Interviewer: The target is dCTP deaminase, and the binder is a nanobody, a single antibody domain, with both chains numbered straight along the sequences shown.
Target sequence: MSIKSDRWIREQALKGMIEPFSEKQVREGVISYGLSSYGYDLRVSNEFKIFTNVNSAIIDPKNFDERSFVTVEADSVIVPPNSFALARSIEYFRIPRDVLTICVGKSTYARCGIIVNVTPFEPEWEGYVTLEISNTTPLPAKVYANEGLCQILFFQGDEPCEISYADKKGKYQNQQGIVLPKL
Starting binder sequence: QVQLVESGGGLVQAGGSLRLSCAASRRTSSILAMAWFRQAPGKEREFVAKILLDDDITTYGDSVKGRFTISRDKGKNTVYLQMDSLKPEDTAVYYCAASTSAEGLLYPESYDYWGQGTQVTVSS

Co-folded model of the target and the binder:
Amino acid sequence: MSIKSDRWIREQALKGMIEPFSEKQVREGVISYGLSSYGYDLRVSNEFKIFTNVNSAIIDPKNFDERSFVTVEADSVIVPPNSFALARSIEYFRIPRDVLTICVGKSTYARCGIIVNVTPFEPEWEGYVTLEISNTTPLPAKVYANEGLCQILFFQGDEPCEISYADKKGKYQNQQGIVLPKL
Amino acid sequence: QVQLVESGGGLVQAGGSLRLSCAASRRTSSILAMAWFRQAPGKEREFVAKILLDDDITTYGDSVKGRFTISRDKGKNTVYLQMDSLKPEDTAVYYCAASTSAEGLLYPESYDYWGQGTQVTVSS
């Protein structure tokens, strides 16, 4: 199993693994995004679901209340203190059958107490990534749309998996927007 | 504003070679990539090759890989397309293009500047 470099990522992305795909890091005036030496920095879209606690006494992943979120489209958003938001990537991903991914929040946000959590993309998963953004601070936190949010690392397995995400018809396949919890 | 001027097109027999040149009217640090596209009569514009100007990384369309080579003169604003082992299906108008963006570079829509085109005709 090996982590894949910019050469491999570019080759796969130009065949459709990442769309849109920036072949260079874009840094001026933005939190950076695009191709790096051993990963890809994805952008967060301008669509956010901001958590509100006025409609539920408890977060229950088995009985999720959609009224817990307010949908906002904006160039930037404020995540309330000690709260979180959901968002989606600008990029659509198509993960090869022999590849697993790991996603890591960019240090610019992490150093401000803003933690981005994304579960690994499994082999043959495709869709827009649902991004989970947590404000761990007692202050409102700003998140910028259309700029870098997290870095994706790509790991190629020693052999193709026997059963991919597509084979098992996973519940988050072909995500077109922000997807709320499913059983 | 950048102007792109292609040269080097012409008539050639199958199996022959041609070298296209694309000169930019002035240097600009905002140009990130230059590319060649081609359009045969009745067909859509097809990606041929591109080169990233900061590190000279190249990408080729499947139909020309191994036969065509894109390169540039680092000290000049000139990009070249060396076309070897030419086939009649390579007959087209060849366009030079330049982009200030690093994304979508296989698609014509991502290119900000275009040349007028130069005709390449390959006879059997």
Every structure here is a computer model, and every verdict on binding is a prediction drawn from how good the modelled interface looks, not a measurement. The first mutant is Asp54Ser, in the binder's CDR2. Is binding to the target predicted to be enhanced?

Designer: No, it is predicted to be greatly diminished, so the starting design remains the running best. In that design, Asp54 lies against the target's Lys24 and forms a salt bridge with it. With Ser54 the model offers no reliable placement, so I can't say which contacts survive. A likely reason is charge: serine is polar but neutral, and it can't pair ionically with a lysine.

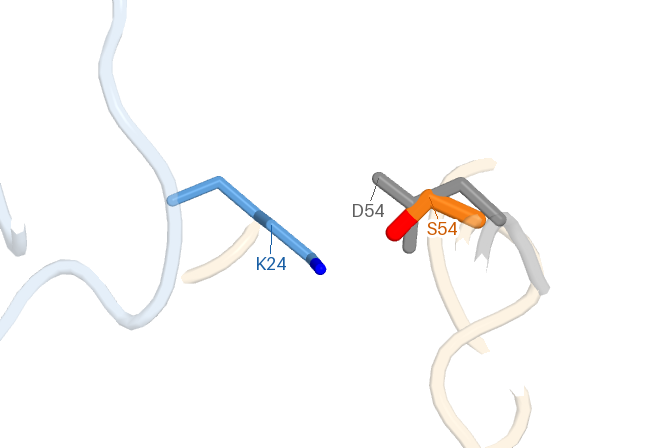
Asp54Ser laid onto the starting design's pose, with the old side chain in gray, the new one in orange and the target's Lys24 in blue. Each close-up shows one of several predicted models, with close polar atoms joined by dashes; the text goes by what most predictions agree on, which may be fewer bonds.

Interviewer: Next is Gly104Asp, in CDR3, made on the starting design. Does this mutation make the nanobody a weaker binder of the target?

Designer: Not weaker; it is predicted to be stronger, and it becomes the running best. Gly104 has only a slight contact with the target's Phe21. Asp104 rests against Pro20 and hydrogen-bonds with Phe21 in two ways, backbone to backbone and from its side chain to Phe21's backbone. Its neighbor Glu103 also shifts, touching Pro20 instead of Ser22. The gain probably comes from the new polar side chain, since glycine has none to offer a backbone.

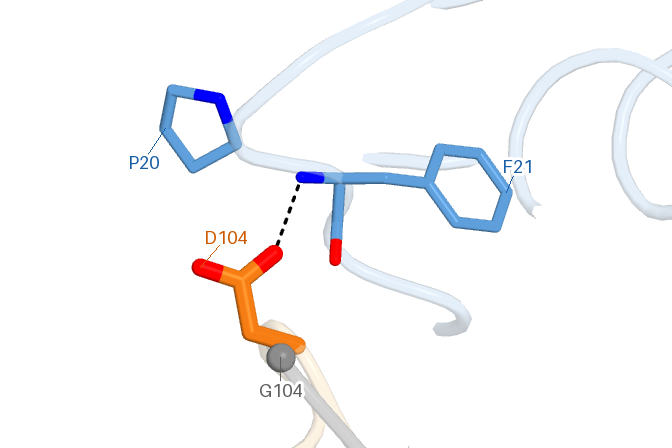
Gly104Asp beside the target's Pro20 and Phe21.

Interviewer: So Asp104 is carried forward. Back at position 54, the mutation is now Asp54Ile. In which direction does it shift the predicted affinity?

Designer: Downward, and by a lot; the running best stays as it is. Asp54 still holds its salt bridge with the target's Lys24 in the Asp104 background. The model can't settle on a trustworthy pose for Ile54, so its contacts are unknown. Isoleucine is greasy and uncharged, so the inference from serine holds here too: what seems to be missing is the negative charge facing Lys24.

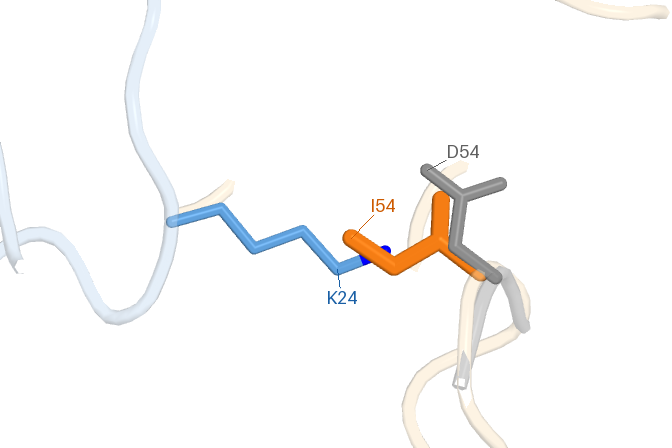
Asp54Ile laid onto the earlier design's pose, near the target's Lys24.

Interviewer: Then Asp54Gln, which puts a longer, polar side chain at the same place. True or false: it makes the nanobody a weaker binder?

Designer: True, as predicted, and again the drop is large. The running best keeps Asp54 and its salt bridge to the target's Lys24. Gln54 gets no dependable placement either. Glutamine can hydrogen-bond but carries no charge, which suggests that polarity alone doesn't replace the acid. Small and polar, greasy, or long and polar, all three neutral substitutes fare badly.

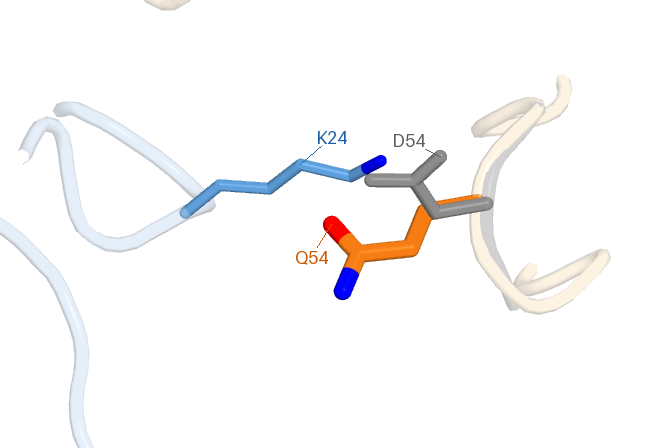
Asp54Gln laid onto the earlier design's pose, near the target's Lys24.

Interviewer: Moving to CDR3, Glu103Tyr swaps an acid for a large aromatic residue. Does it hurt or help the predicted binding?

Designer: It hurts, severely, and the running best is unchanged. Glu103 does two things there: it touches the target's Pro20 and forms a salt bridge with Arg43. Tyr103 has no pose worth trusting, so its own contacts can't be described. Tyrosine is neutral at ordinary pH, so the likeliest loss is the ionic partner for Arg43.

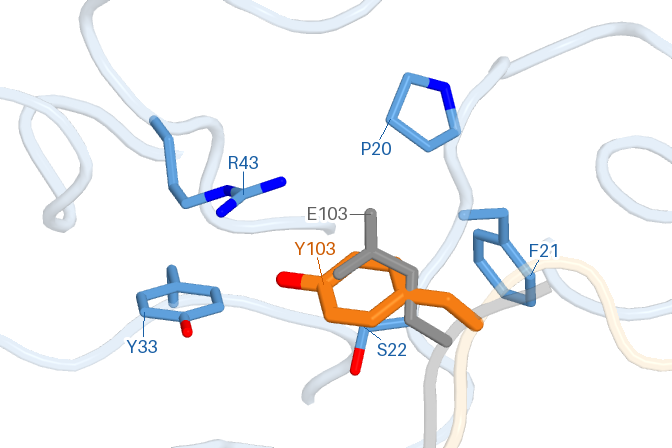
Glu103Tyr, with the target's Pro20, Phe21, Ser22, Tyr33 and Arg43.

Interviewer: Leu106Arg is also in CDR3, and it replaces a greasy side chain with a long, positive one. Is predicted binding enhanced?

Designer: No, it is strongly diminished, and the mutant is set aside. Leu106 sits against the target's Leu14, one nonpolar side chain on another. Arg106 still touches Leu14 and adds a side-chain hydrogen bond to its backbone, while the binder's Leu105 picks up a contact with Glu23. On a simple tally that looks like a gain, so the contacts don't explain the verdict. One possible reason is that a charged group is a poor match for a greasy neighbor.

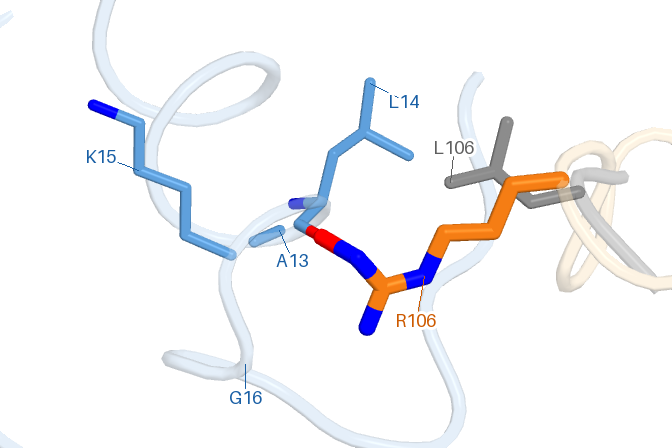
Leu106Arg, with the target's Ala13, Leu14, Lys15 and Gly16.

Interviewer: Now Leu53Gly, in CDR2, which removes a side chain altogether. Would you expect a weaker binder?

Designer: Yes, a much weaker one by prediction, so the running best stands. This result is hard to read, because Leu53 has no steady contact with the target in the first place, and the model gives Gly53 no firm position. Glycine makes a backbone more flexible, so the loop itself may suffer, but nothing in the contacts confirms that.

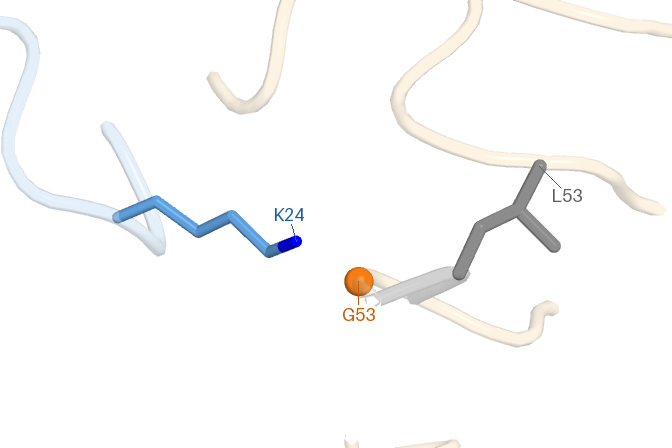
Leu53Gly laid onto the earlier design's pose, with the target's Lys24.

Interviewer: Position 103 again, this time Glu103Leu. Which way does predicted affinity move?

Designer: Downward, a plain loss though not as drastic as the tyrosine mutant's. The running best is kept. Here the model does show contacts: Leu103 lies against the target's Pro20, Phe21 and Ser22, where Glu103 touches only Pro20. What disappears is the salt bridge with Arg43. The wider nonpolar contact apparently doesn't make up for the lost charge pair.

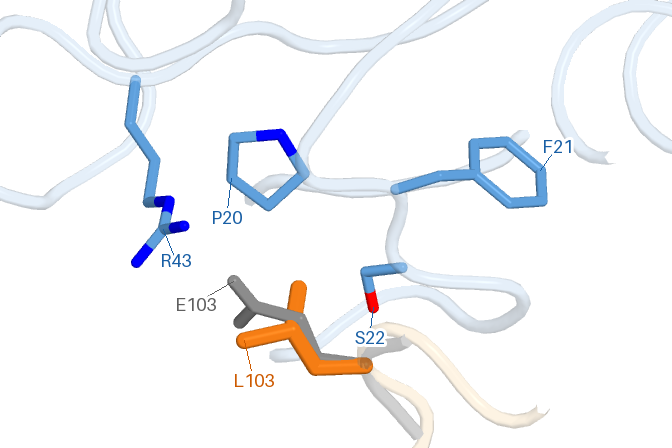
Glu103Leu, with the target's Pro20, Phe21, Ser22 and Arg43.

Interviewer: And with Glu103Gly, which has no side chain there at all? True or false: the binder gets weaker?

Designer: True, and the predicted fall is large, so Glu103 stays in the running best. Glycine can provide neither the side-chain contact with the target's Pro20 nor the salt bridge with Arg43. The mutant's pose is too uncertain to show what takes their place. Across tyrosine, leucine and glycine, the shared feature is a missing negative charge, and that fits all three losses.

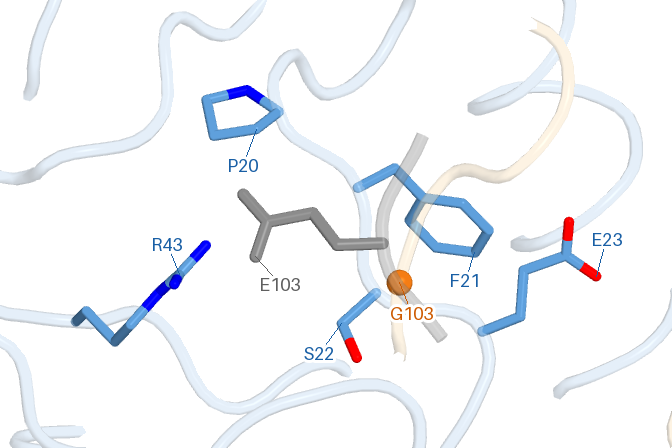
Glu103Gly laid onto the earlier design's pose, with the target's Pro20, Phe21, Ser22, Glu23 and Arg43.

Interviewer: Lys50Gln is at the start of CDR2. Does losing that positive charge hurt or help?

Designer: It hurts badly, according to the prediction, and the running best doesn't change. Lys50 forms a salt bridge with the target's Glu23. Gln50 is polar and fairly long but neutral, and the model has no settled pose for it. The simplest reading is that Glu23 needs a positive partner, though this is the only substitution tested here.

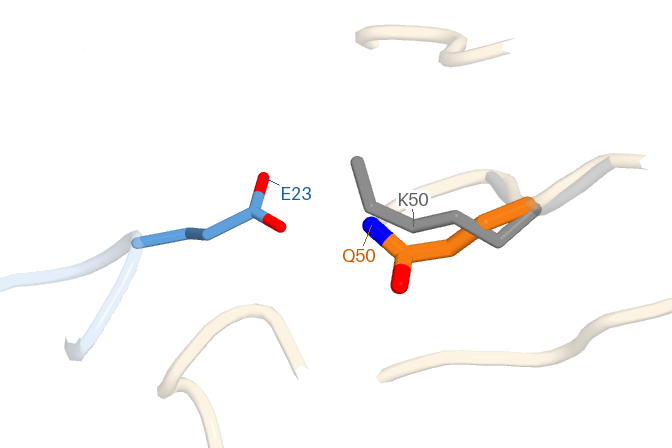
Lys50Gln laid onto the earlier design's pose, near the target's Glu23.

Interviewer: Two positions along is Leu52Phe, one nonpolar side chain for a bigger, aromatic one. Is predicted binding enhanced?

Designer: Yes, enhanced, and this mutant becomes the running best, carrying both Asp104 and Phe52. Leu52 rests against the target's Lys24 alone, while Phe52 reaches both Glu23 and Lys24. The larger, flat ring probably covers more of the target, including the nonpolar stretches of those two charged side chains.

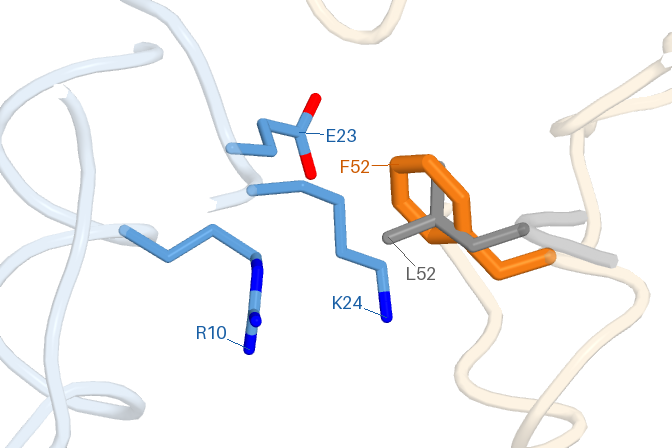
Leu52Phe, with the target's Arg10, Glu23 and Lys24.

Interviewer: With Phe52 in place, the next mutation is Asp55Asn, also in CDR2. Does it make the nanobody a weaker binder?

Designer: Yes, a far weaker one by prediction, so Asp55 is retained. Asp55 forms a salt bridge with the target's Lys24, as Asp54 does. Asparagine is almost the same size but neutral, which makes this a fairly clean test of charge. Its pose is unreliable, yet the result suggests that Asp54 alone is not enough and that Lys24 favors two acids nearby.

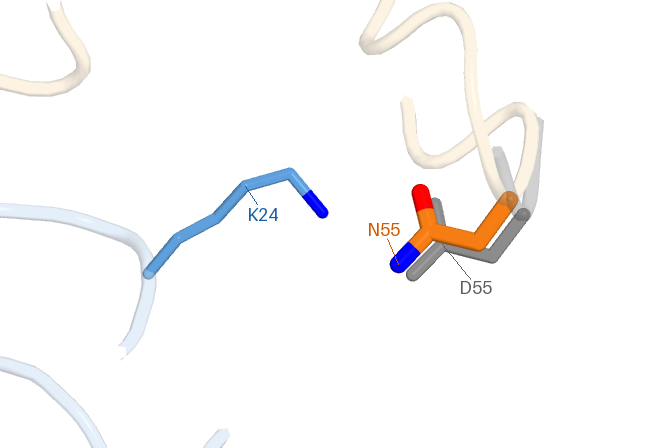
Asp55Asn, near the target's Lys24.

Interviewer: Phe52Asp returns to the newly changed position and puts an acid there. Which direction now?

Designer: Sharply downward in the prediction, and the running best keeps Phe52. The aromatic ring lies over the target's Glu23 and Lys24. An aspartate might in principle attract Lys24, but it would also sit near the negative Glu23, and it is much smaller than phenylalanine. No pose is firm enough to show which matters more. Losing the big nonpolar surface is a reasonable inference.

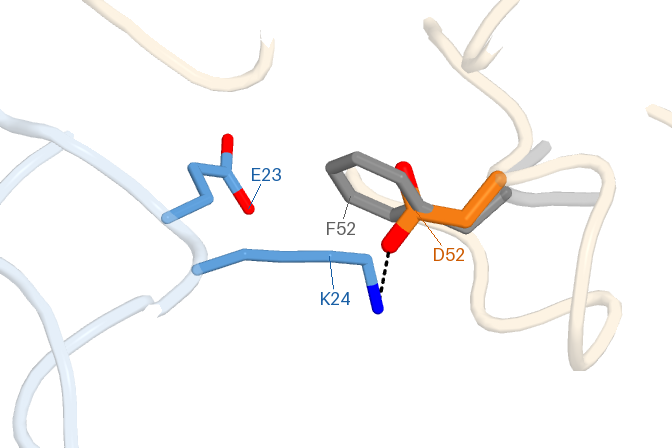
Phe52Asp, with the target's Glu23 and Lys24.

Interviewer: Asp104Ala trims the other carried-forward residue down to a small, nonpolar one. Does that hurt or help?

Designer: It hurts, and the predicted loss is large, so Asp104 stays. This mutant is informative because its contacts can be read. Ala104 keeps the backbone-to-backbone hydrogen bond with the target's Phe21. It loses the side-chain hydrogen bond to Phe21's backbone and the contact with Pro20. That points to the aspartate side chain, rather than the backbone pairing alone, as the valuable part.

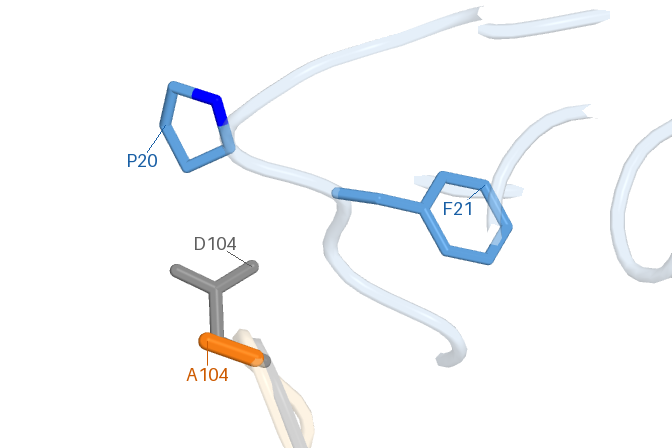
Asp104Ala, with the target's Pro20 and Phe21.

Interviewer: Leu106Arg comes up a second time, now with Phe52 present. True or false: it still weakens the binder?

Designer: True; it is again predicted to be far weaker, and Leu106 remains. Arg106 touches the target's Leu14, hydrogen-bonds to its backbone, and this time also forms a salt bridge with Glu19. Even with that extra ionic contact, the verdict doesn't improve, so the listed contacts still don't account for it. A mismatch between a charged group and greasy Leu14 remains only a plausible explanation.

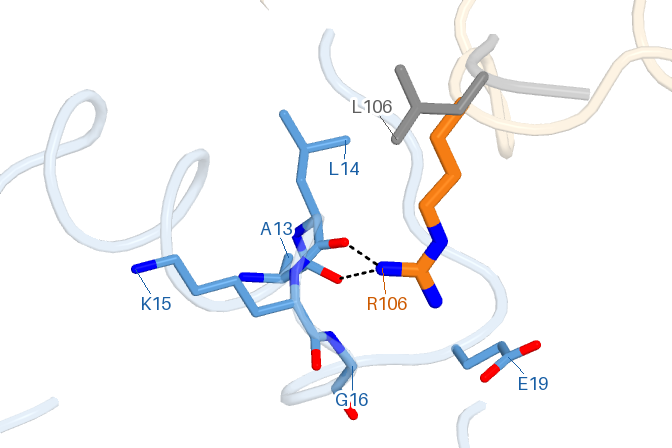
Leu106Arg in the Phe52 background, with the target's Ala13, Leu14, Lys15, Gly16 and Glu19.

Interviewer: Leu106Ile is a much gentler change, with the same atoms in a different branching. Is predicted binding enhanced?

Designer: No, it is diminished, plainly but less than with arginine, so the running best holds. Ile106 still touches the target's Leu14. Elsewhere, the binder's Ile57 no longer contacts Arg10, which may be part of the cost. Since greasiness is nearly unchanged, the shape of the side chain seems to matter here as well.

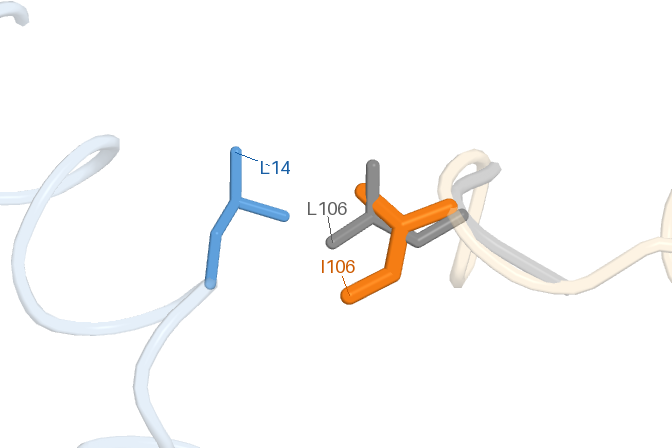
Leu106Ile, near the target's Leu14.

Interviewer: Then Phe52Asn, a small, polar and neutral side chain in CDR2. Would that be a weaker binder?

Designer: Yes, much weaker by prediction, and Phe52 is kept. The ring's contacts with the target's Glu23 and Lys24 can't be traced in the mutant, because its pose isn't dependable. Asparagine has no charge to clash with Glu23, yet it fares badly too. So repulsion can't be the whole story for position 52, and the missing nonpolar bulk fits both polar substitutes.

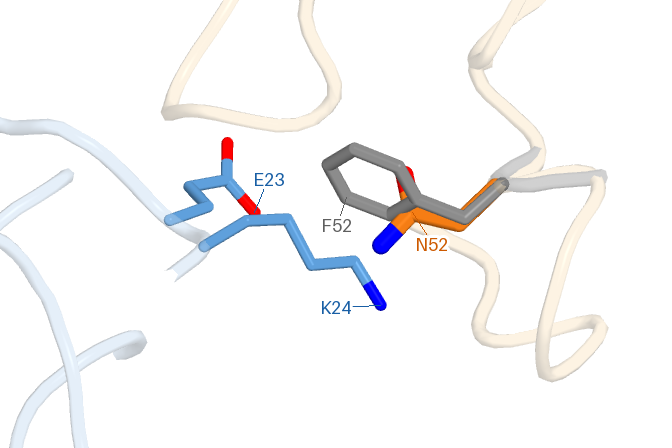
Phe52Asn laid onto the earlier design's pose, with the target's Glu23 and Lys24.

Interviewer: Which design is the overall best, then?

Designer: The one carrying Gly104Asp/Leu52Phe. It is predicted to bind far better than the starting design, with moderate confidence in its modelled interface.
Final binder sequence: QVQLVESGGGLVQAGGSLRLSCAASRRTSSILAMAWFRQAPGKEREFVAKIFLDDDITTYGDSVKGRFTISRDKGKNTVYLQMDSLKPEDTAVYYCAASTSAEDLLYPESYDYWGQGTQVTVSS

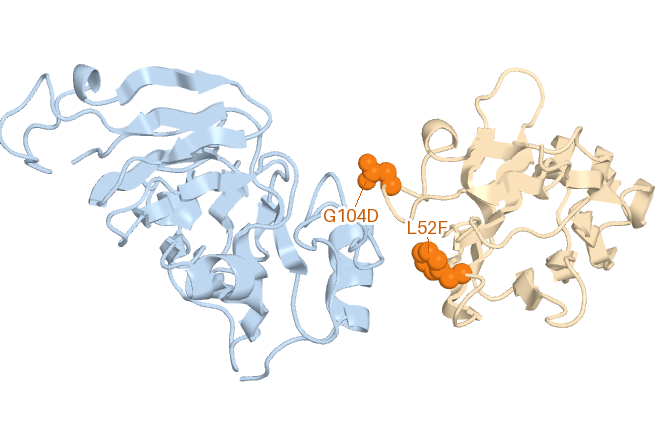
The whole final complex, with the target in pale blue, the binder in pale orange and the side chains that differ from the start as orange spheres.

Interviewer: What does this target want from a binder?

Designer: The predictions favor matching its charges first. Lys24 on the target calls for acids, and Asp54 and Asp55 both appear to be needed. Arg43 wants the negative Glu103, and Glu23 wants the positive Lys50. Neutral replacements at these four positions all lose ground, even when they are polar or similar in size.

Next comes shape and greasiness. Position 52 favors a large aromatic side chain over Glu23 and Lys24; leucine is acceptable but weaker, and small polar residues do badly. Position 106 favors leucine itself against Leu14, with isoleucine a lesser choice and arginine one to avoid, even though it gains contacts. At position 104, an aspartate that reaches Phe21's backbone and touches Pro20 is favored over glycine or alanine.

Some doubt remains. Leu53 seems to matter for reasons the contacts don't show, so I'd leave it alone. Ala102, which pairs backbone to backbone with Glu23, and Ile57, which touches Arg10, are part of the modelled interface but are never mutated, so their importance is untested. And whether any of these designs really binds is still unknown.